Scientist: The target is a DUF3783 domain-containing protein from Anaerocolumna, possibly just one domain of it. What is the site like?

Colleague: It is mostly loops, with the edge of a helix, and mixes hydrophobic, polar and charged side chains. The structures are modeled, so every effect on binding is a prediction too.

Scientist: Here is the target: MKETIVLFNIPVREKRLKIGKALLPLGIAVKAADKKDYLQSIDYLAGYKDMSGIKDIYDGSELEGEMIVMAGLSGAKMETVLTALKKAGVQKTCLKAVLTDTNRFWTAPELYEELIKEYNKMNEQP

And this is the starting binder, a helical minibinder of 65 residues: QKAEETFKQIRKLARKLQRKKGIKKSELLKMMRSASRAAEKQKDKKAAEKIYQKLLKKFQKLLKQ

Modelled complex:
Amino acid sequence: MKETIVLFNIPVREKRLKIGKALLPLGIAVKAADKKDYLQSIDYLAGYKDMSGIKDIYDGSELEGEMIVMAGLSGAKMETVLTALKKAGVQKTCLKAVLTDTNRFWTAPELYEELIKEYNKMNEQP
Amino acid sequence: QKAEETFKQIRKLARKLQRKKGIKKSELLKMMRSASRAAEKQKDKKAAEKIYQKLLKKFQKLLKQ
């Protein structure tokens, strides 16, 4: 599984470049997803072409916040990446997920919705 | 871990179904997404495995038709 970071709804080019520069020394591919492609599975957007892409264009709403998906990273390297993202200005409000064997076929809106539910639970629990 | 292994088998069958039976990727993904979301909500590993075993058997049937 190739080490990849996929950026969702990070529209400011300078911020995307800063993230890319921070991750370059780690040898990690950085991809910026386009909203028009949100019908694709997350793994397809990360570069896994096990099946052909979907031809249709997503015409729904953009995500309500930023999201980053981390694919193919070891636990130790994941910690290094998280530190680098923080130094590059990625905030806690940016939702972050690991690509797993079971969520890899979800769409970005589906994954974001699940992550925001988890985030809200953690911040509302005593 | 057994549920993840079963889902890997489902993925391999999905590729075969697309190649050999011409089933649209969007249809296969819809079924796999539905199963994986349902399985992720289960706290019991056996319940999650049963969901994936059902989908696995369905894909095996489609491949044999």

Each design is built on and compared with the best so far, the reference. What does Gln18→Val do in the binder's first helix?

Colleague: Gln18 has no dependable partners, since the starting binder cannot be placed on the target with confidence. The mutation is predicted to weaken binding, but this design's placement is also uncertain, so the result is tentative and has no clear structural explanation.

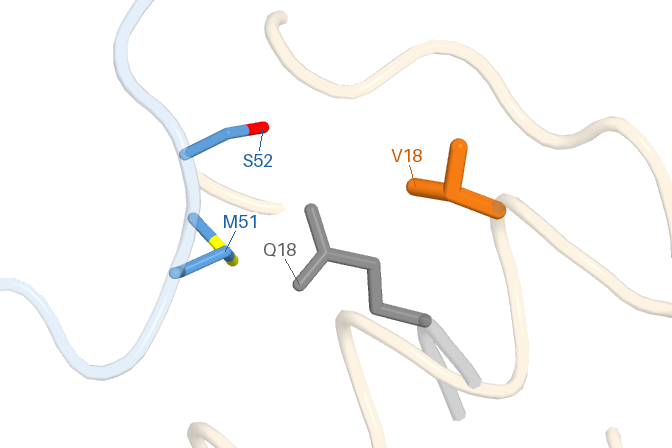
Gln18→Val near target Met51 and Ser52, with the old side chain gray, the new one orange and target residues blue. These views use one predicted model apiece and draw its polar contacts as dashes; the discussion ignores those that don't recur across predictions.

Scientist: What about Lys25→Thr, in the second helix?

Colleague: Lys25 likewise has no reliable contacts. Predicted binding is improved, and this design becomes the reference. Thr25 hydrogen-bonds to the backbone of target Ser52 and rests against target Ile54. A short side chain offering both a hydroxyl and a methyl probably suits this loop better than a long, flexible lysine.

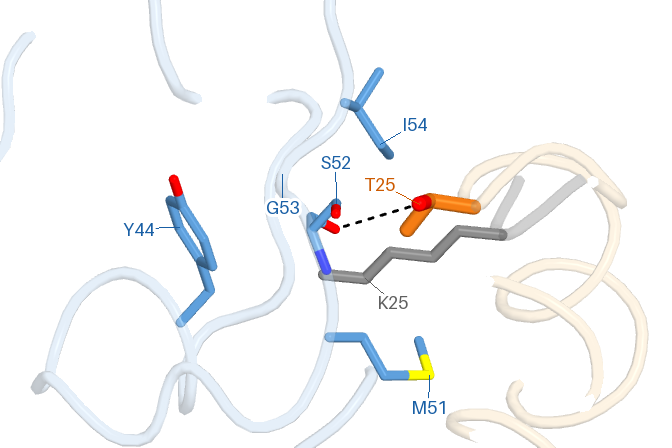
Lys25→Thr with target Met51, Ser52 and Ile54.

Scientist: And Arg11→Ile, back in the first helix?

Colleague: Arg11 forms a salt bridge with the target's Asp50 and touches its Phe105, but lies near the positive target Arg104. Predicted binding is essentially unchanged, so the reference stays. Isoleucine keeps the Phe105 contact, and losing an attraction along with a repulsion may roughly cancel out.

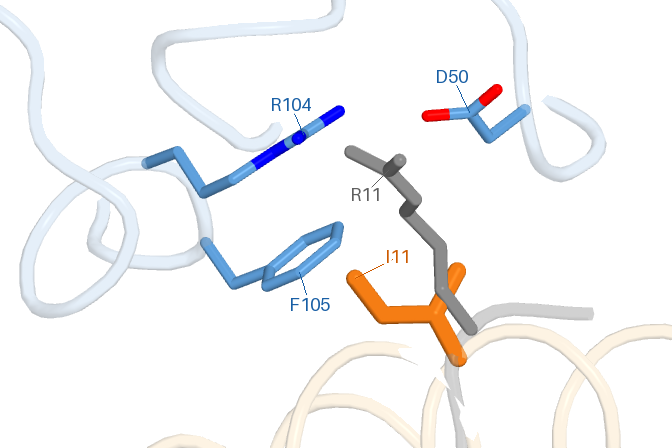
Arg11→Ile with target Asp50, Arg104 and Phe105.

Scientist: How does Phe7→Val fare, a turn earlier?

Colleague: Phe7 lies against target Arg104 and Phe105. Valine is predicted to strengthen binding greatly, giving a new reference. It meets target Asp101 and Phe105, while binder Arg11 gains contact with Arg104, and binder Thr25 and Leu28 reach target Met51. Removing the bulky ring may let both helices settle closer.

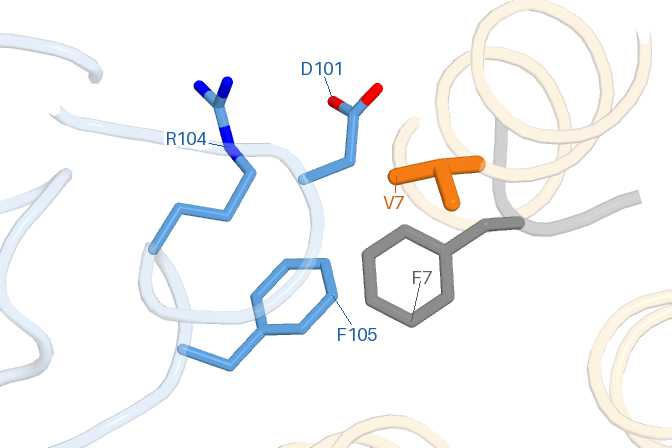
Phe7→Val with target Asp101, Arg104 and Phe105.

Scientist: What happens with Gln18→Ala?

Colleague: In this reference, Gln18 touches target Met51 and Ser52, hydrogen-bonding to the serine's backbone and side chain. Predicted binding is sharply reduced, so glutamine stays. Alanine makes no lasting contact, and binder Thr25 and Leu28 lose their hold on target Ile54 and Met51, respectively. The amide seems to secure this whole loop.

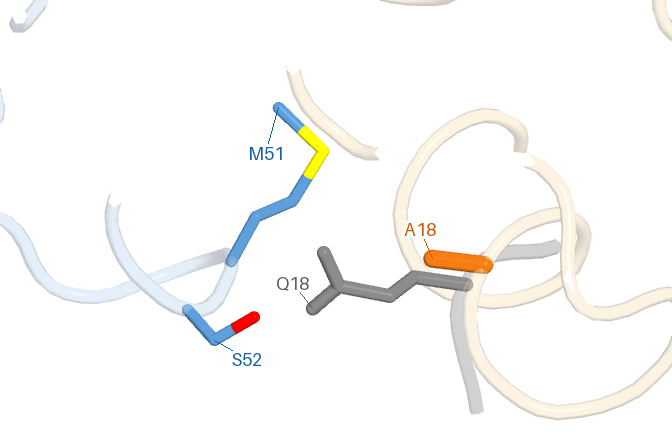
Gln18→Ala with target Met51 and Ser52.

Scientist: And Val7→Ile?

Colleague: Val7 sits against target Asp101 and Phe105. The swap is predicted to be harmless, though no gain, and valine stays. Isoleucine keeps the same partners, suggesting there is room for one more carbon.

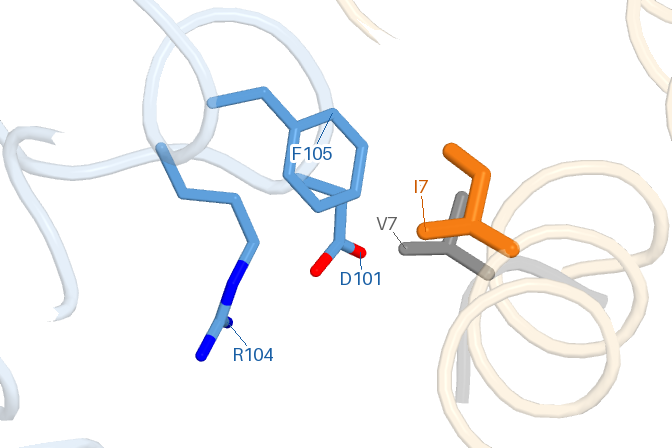
Val7→Ile with target Asp101, Arg104 and Phe105.

Scientist: What does Glu40→His do in the second helix?

Colleague: Glu40 contacts target Thr102 and Trp106, close to the similarly negative target Glu114. The mutation is predicted to be helpful and joins the reference. Histidine keeps both contacts and hydrogen-bonds to Glu114, although binder Ser36 loses some packing against Thr102. Relief of charge repulsion is a likely reason for the gain.

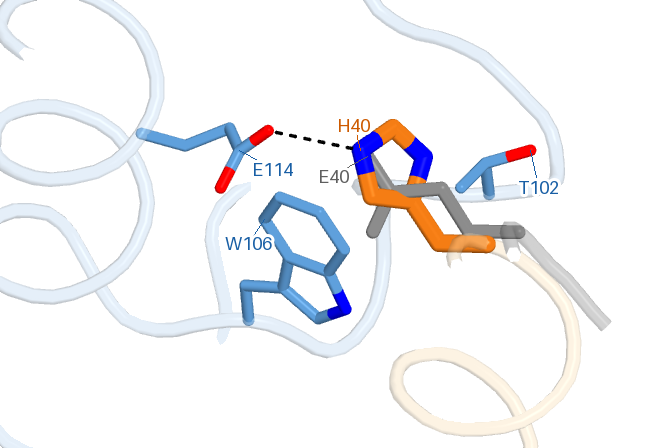
Glu40→His with target Thr102, Trp106 and Glu114.

Scientist: What does Gln18→Val do in this background?

Colleague: Gln18 still touches target Met51 and hydrogen-bonds to target Ser52. Valine is predicted to weaken binding severely and is dropped. It keeps the Met51 contact, but its side chain cannot hydrogen-bond, and binder Thr25 and Leu28 lose the same contacts as with alanine. Hydrophobic contact alone is apparently insufficient here.

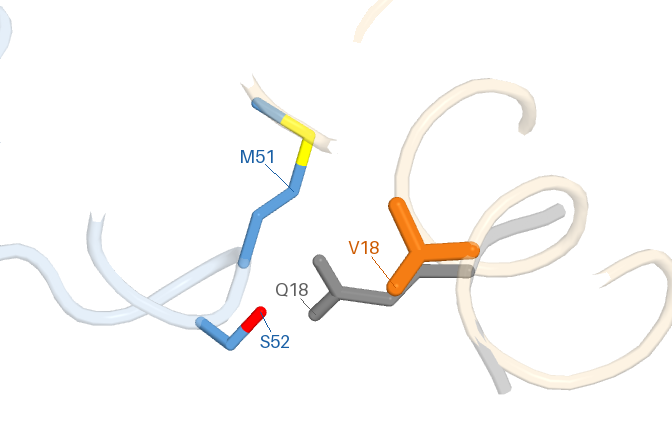
Gln18→Val with target Met51 and Ser52.

Scientist: How about Glu4→Lys, Arg15→Tyr and Arg33→Phe together?

Colleague: In the first helix, Glu4 touches the like-charged target Asp101, and Arg15 grazes target Asp50 and Met51. In the second, Arg33 lies against target Phe105 and hydrogen-bonds to its backbone and that of target Leu39. Predicted binding is greatly reduced, and none is kept.

Lys4 contacts Asp101, Tyr15 contacts Asp50, and Phe33 meets target Trp106 and Glu110, without the backbone bonds. Salt bridges appear elsewhere, but binder Ala14 and Leu28 lose Met51, and binder Leu29 loses Phe105. That lost packing may matter, though no single mutation can be blamed.

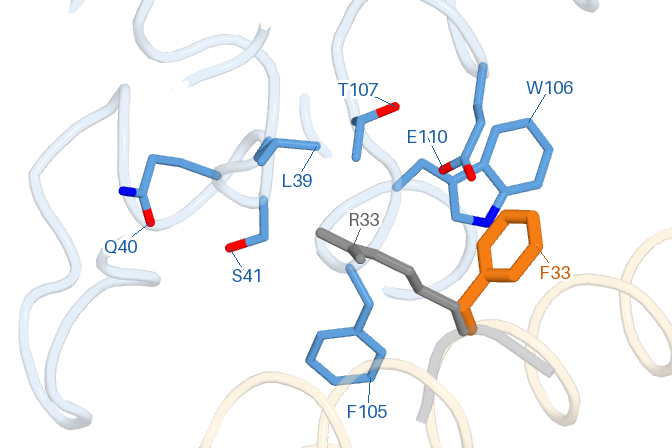
Arg33→Phe with target Leu39, Phe105, Trp106 and Glu110.

Scientist: And the combination of Glu5→Lys, Arg11→Ile and Ala48→Lys?

Colleague: Glu5, in the first helix, and Ala48, in the third, have no stable target partners. Arg11 touches target Asp50, Arg104 and Phe105, with the same attraction and repulsion as before. Predicted binding is about the same, so the reference stands. Neither lysine engages the target, and Ile11 retains the packing, again suggesting that the charge at 11 is dispensable.

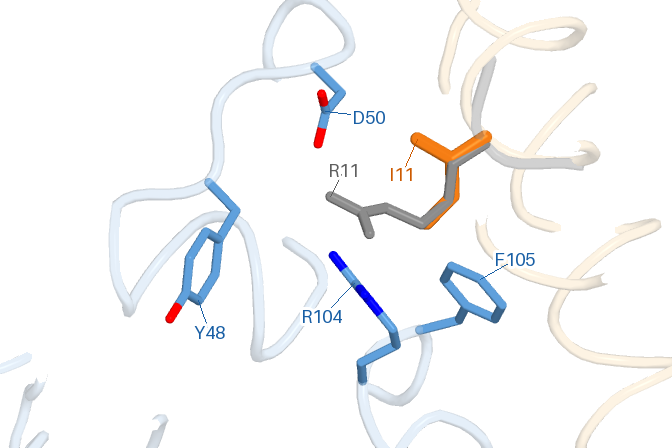
Arg11→Ile with target Asp50, Arg104 and Phe105.

Scientist: What comes of Ala3→Val, Thr6→Val and Tyr52→Phe?

Colleague: Ala3 and Thr6, in the first helix, make no persistent target contact, while binder Tyr52, in the third, brushes target Asp101 and Thr102. Together the mutations are predicted to strengthen binding, and all are carried forward.

Val3 just reaches Asp101, Val6 stays clear of the target, and Phe52 nestles against Thr102. Binder Ser36 trades a hydrogen bond to Thr102's backbone for packing, and binder His40 loses touch with that threonine. A snugger nonpolar fit may help, but the credit cannot be divided.

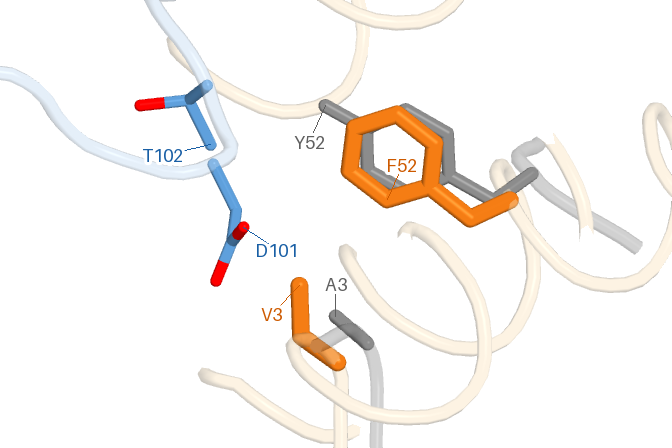
Tyr52→Phe and Ala3→Val with target Asp101 and Thr102.

Scientist: What about Glu4→Tyr?

Colleague: Glu4 now only skims target Asp101. Predicted binding is unchanged, and glutamate stays. Tyrosine makes fuller contact with Asp101, but covering a charged residue at the interface's edge probably offers little.

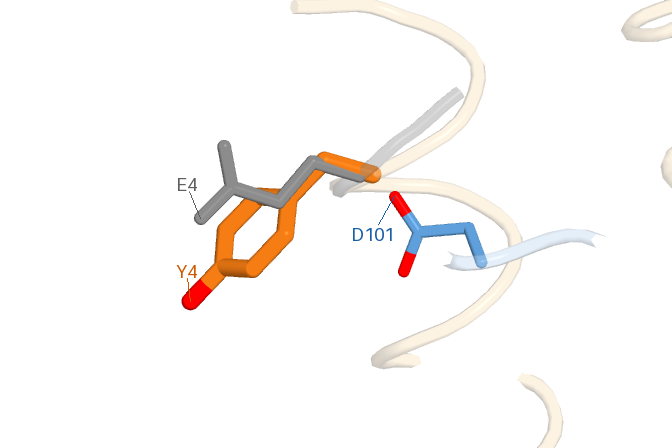
Glu4→Tyr with target Asp101.

Scientist: And Ala14→Val, in the middle of the first helix?

Colleague: Ala14 rests against target Met51. The mutation is predicted to be very harmful, so alanine remains. Valine still touches Met51, but binder Thr25 loses that methionine and its bond to the backbone of target Ser52, and binder Gln18 loses its bond to the serine's side chain. The extra bulk probably displaces the loop, and new contacts, including a salt bridge from binder Arg33 to target Glu110, do not compensate.

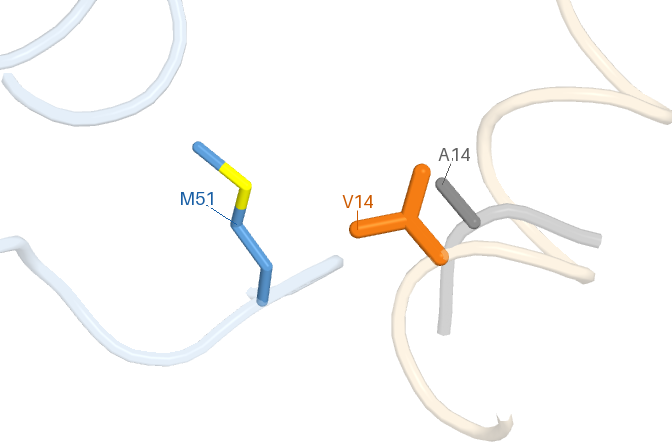
Ala14→Val with target Met51.

Scientist: Next door, what does Arg15→Met do?

Colleague: Arg15 leans on target Asp50. Methionine leaves predicted binding much as it is and is not adopted. It only grazes Asp50 and target Met51, so the arginine's contact seems to contribute little.

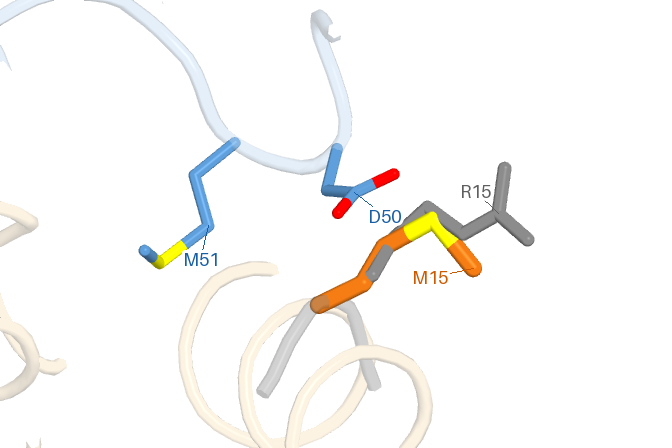
Arg15→Met with target Asp50 and Met51.

Scientist: How does Arg37→Asn fare in the second helix?

Colleague: Arg37 lies against target Trp106 and forms a salt bridge with target Glu110. The change is predicted to be neutral, and arginine stays. Asparagine hydrogen-bonds to Trp106, while binder Ser36 loses its own bond there and its contact with target Thr102. The new bond may offset some losses, and the salt bridge appears optional.

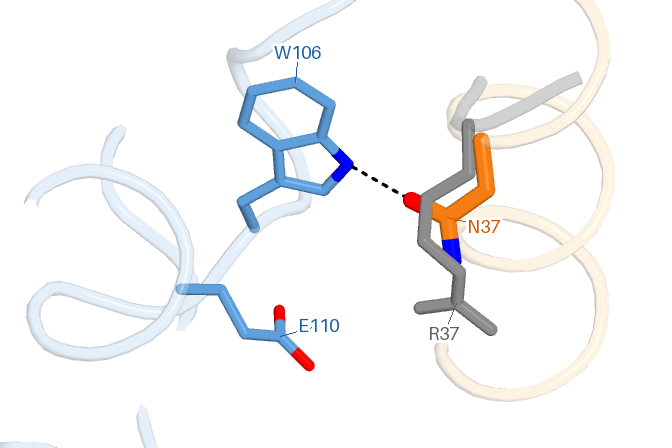
Arg37→Asn with target Trp106 and Glu110.

Scientist: And Met32→Phe, in the same helix?

Colleague: Met32 touches both Met51 and Phe105 of the target. Phenylalanine is predicted to weaken binding substantially and is discarded. It keeps both partners, and binder Ser36 even gains a bond to the backbone of target Thr102, so the contacts do not explain the result. Perhaps a rigid ring fits poorly where methionine can flex.

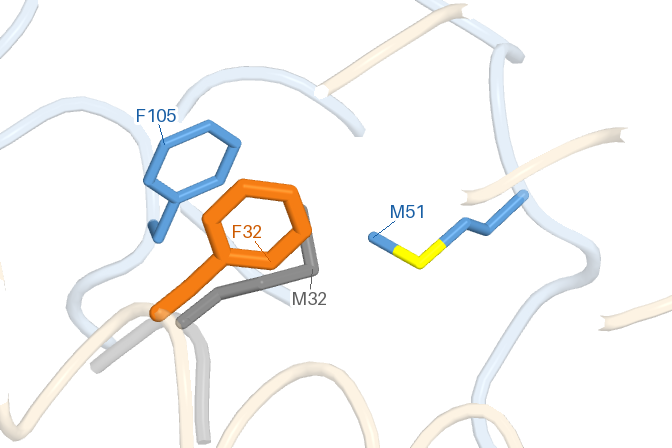
Met32→Phe with target Met51 and Phe105.

Scientist: What happens with His40→Asn?

Colleague: His40 contacts target Trp106 and Glu114, hydrogen-bonding to the glutamate. Predicted binding holds steady, and histidine stays. Asparagine touches target Thr102 and Trp106 without that bond, which suggests the earlier gain comes mainly from removing the negative charge.

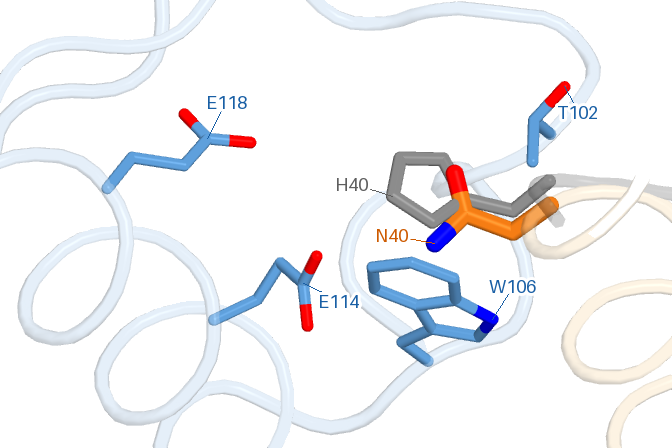
His40→Asn with target Thr102, Trp106 and Glu114.

Scientist: What about Glu4→Asp?

Colleague: Glu4 has only its glancing contact with target Asp101. Shortening it is predicted to make no real difference, so the reference stands. Aspartate touches just as lightly, consistent with a tolerant, peripheral position.

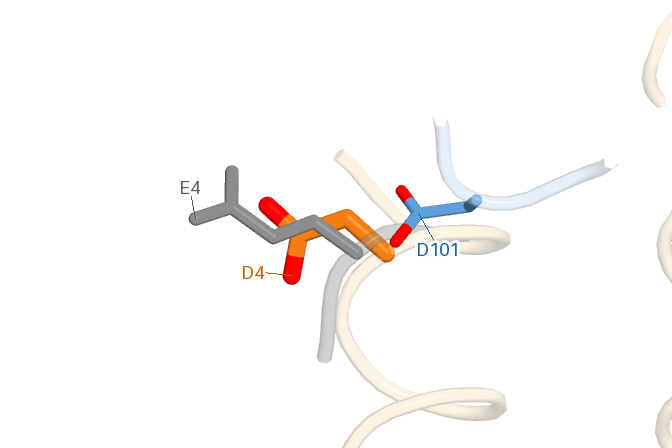
Glu4→Asp with target Asp101.

Scientist: And Gln18→Asn?

Colleague: Gln18 touches target Met51 and bonds to both the backbone and side chain of target Ser52. Predicted binding is effectively unchanged, and glutamine stays. Asparagine keeps Met51 and the backbone bond, which alanine and valine cannot make, so that bond is probably the important one. Elsewhere, binder Arg19 gains a bond to the backbone of target Lys49, and binder Arg33 loses its backbone bonds to target Leu39 and Phe105.

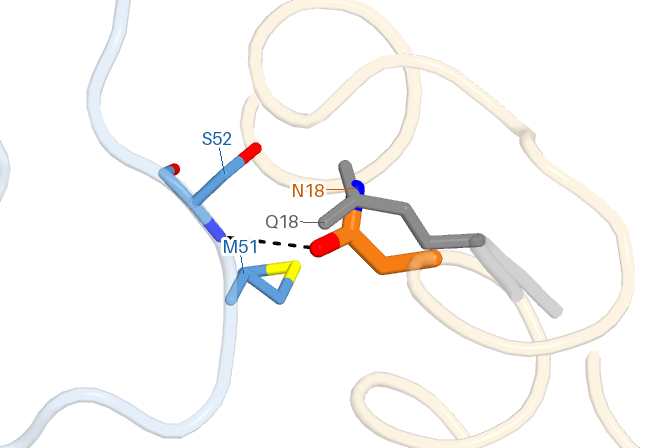
Gln18→Asn with target Met51 and Ser52.

Scientist: Which design is best overall?

Colleague: The one carrying Ala3→Val, Thr6→Val, Phe7→Val, Lys25→Thr, Glu40→His and Tyr52→Phe. Its predicted binding is greatly improved over the start, and its interface is modeled with confidence.

Its sequence is: QKVEEVVKQIRKLARKLQRKKGIKTSELLKMMRSASRAAHKQKDKKAAEKIFQKLLKKFQKLLKQ

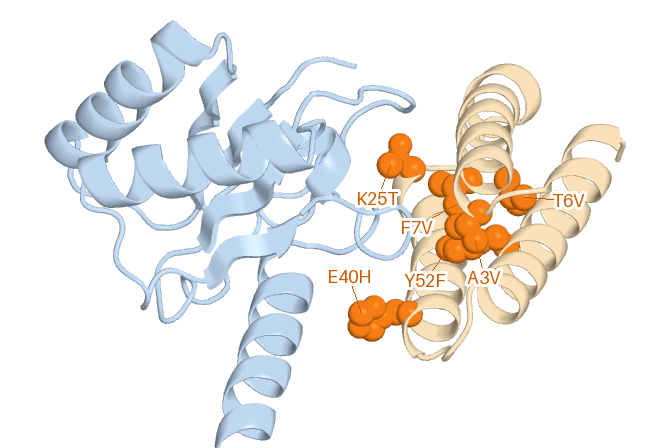
The final complex, with the target pale blue, the binder pale orange and side chains that differ from the start as orange spheres.

Scientist: So what does this target want from a binder?

Colleague: The predictions favor close nonpolar packing around target Met51 and Phe105. On the binder, that means valine or isoleucine at 7, a small alanine at 14 and a flexible methionine at 32, supported by Leu28 and Leu29. They also favor hydrogen bonds to the backbone of target Ser52, from threonine at 25 and glutamine or asparagine at 18. Beside target Trp106 and Glu114, binder position 40 does best with an uncharged polar residue. Phe52 against target Thr102 belongs to a favorable set, though its own share is unknown.

Binder positions 4, 11, 15 and 37 look tolerant, and the salt bridges at 11 and 37 seem dispensable. The predictions argue against phenylalanine at 7 or 32, extra bulk at 14, lysine at 25, an acid at 40, and a side chain at 18 that cannot hydrogen-bond.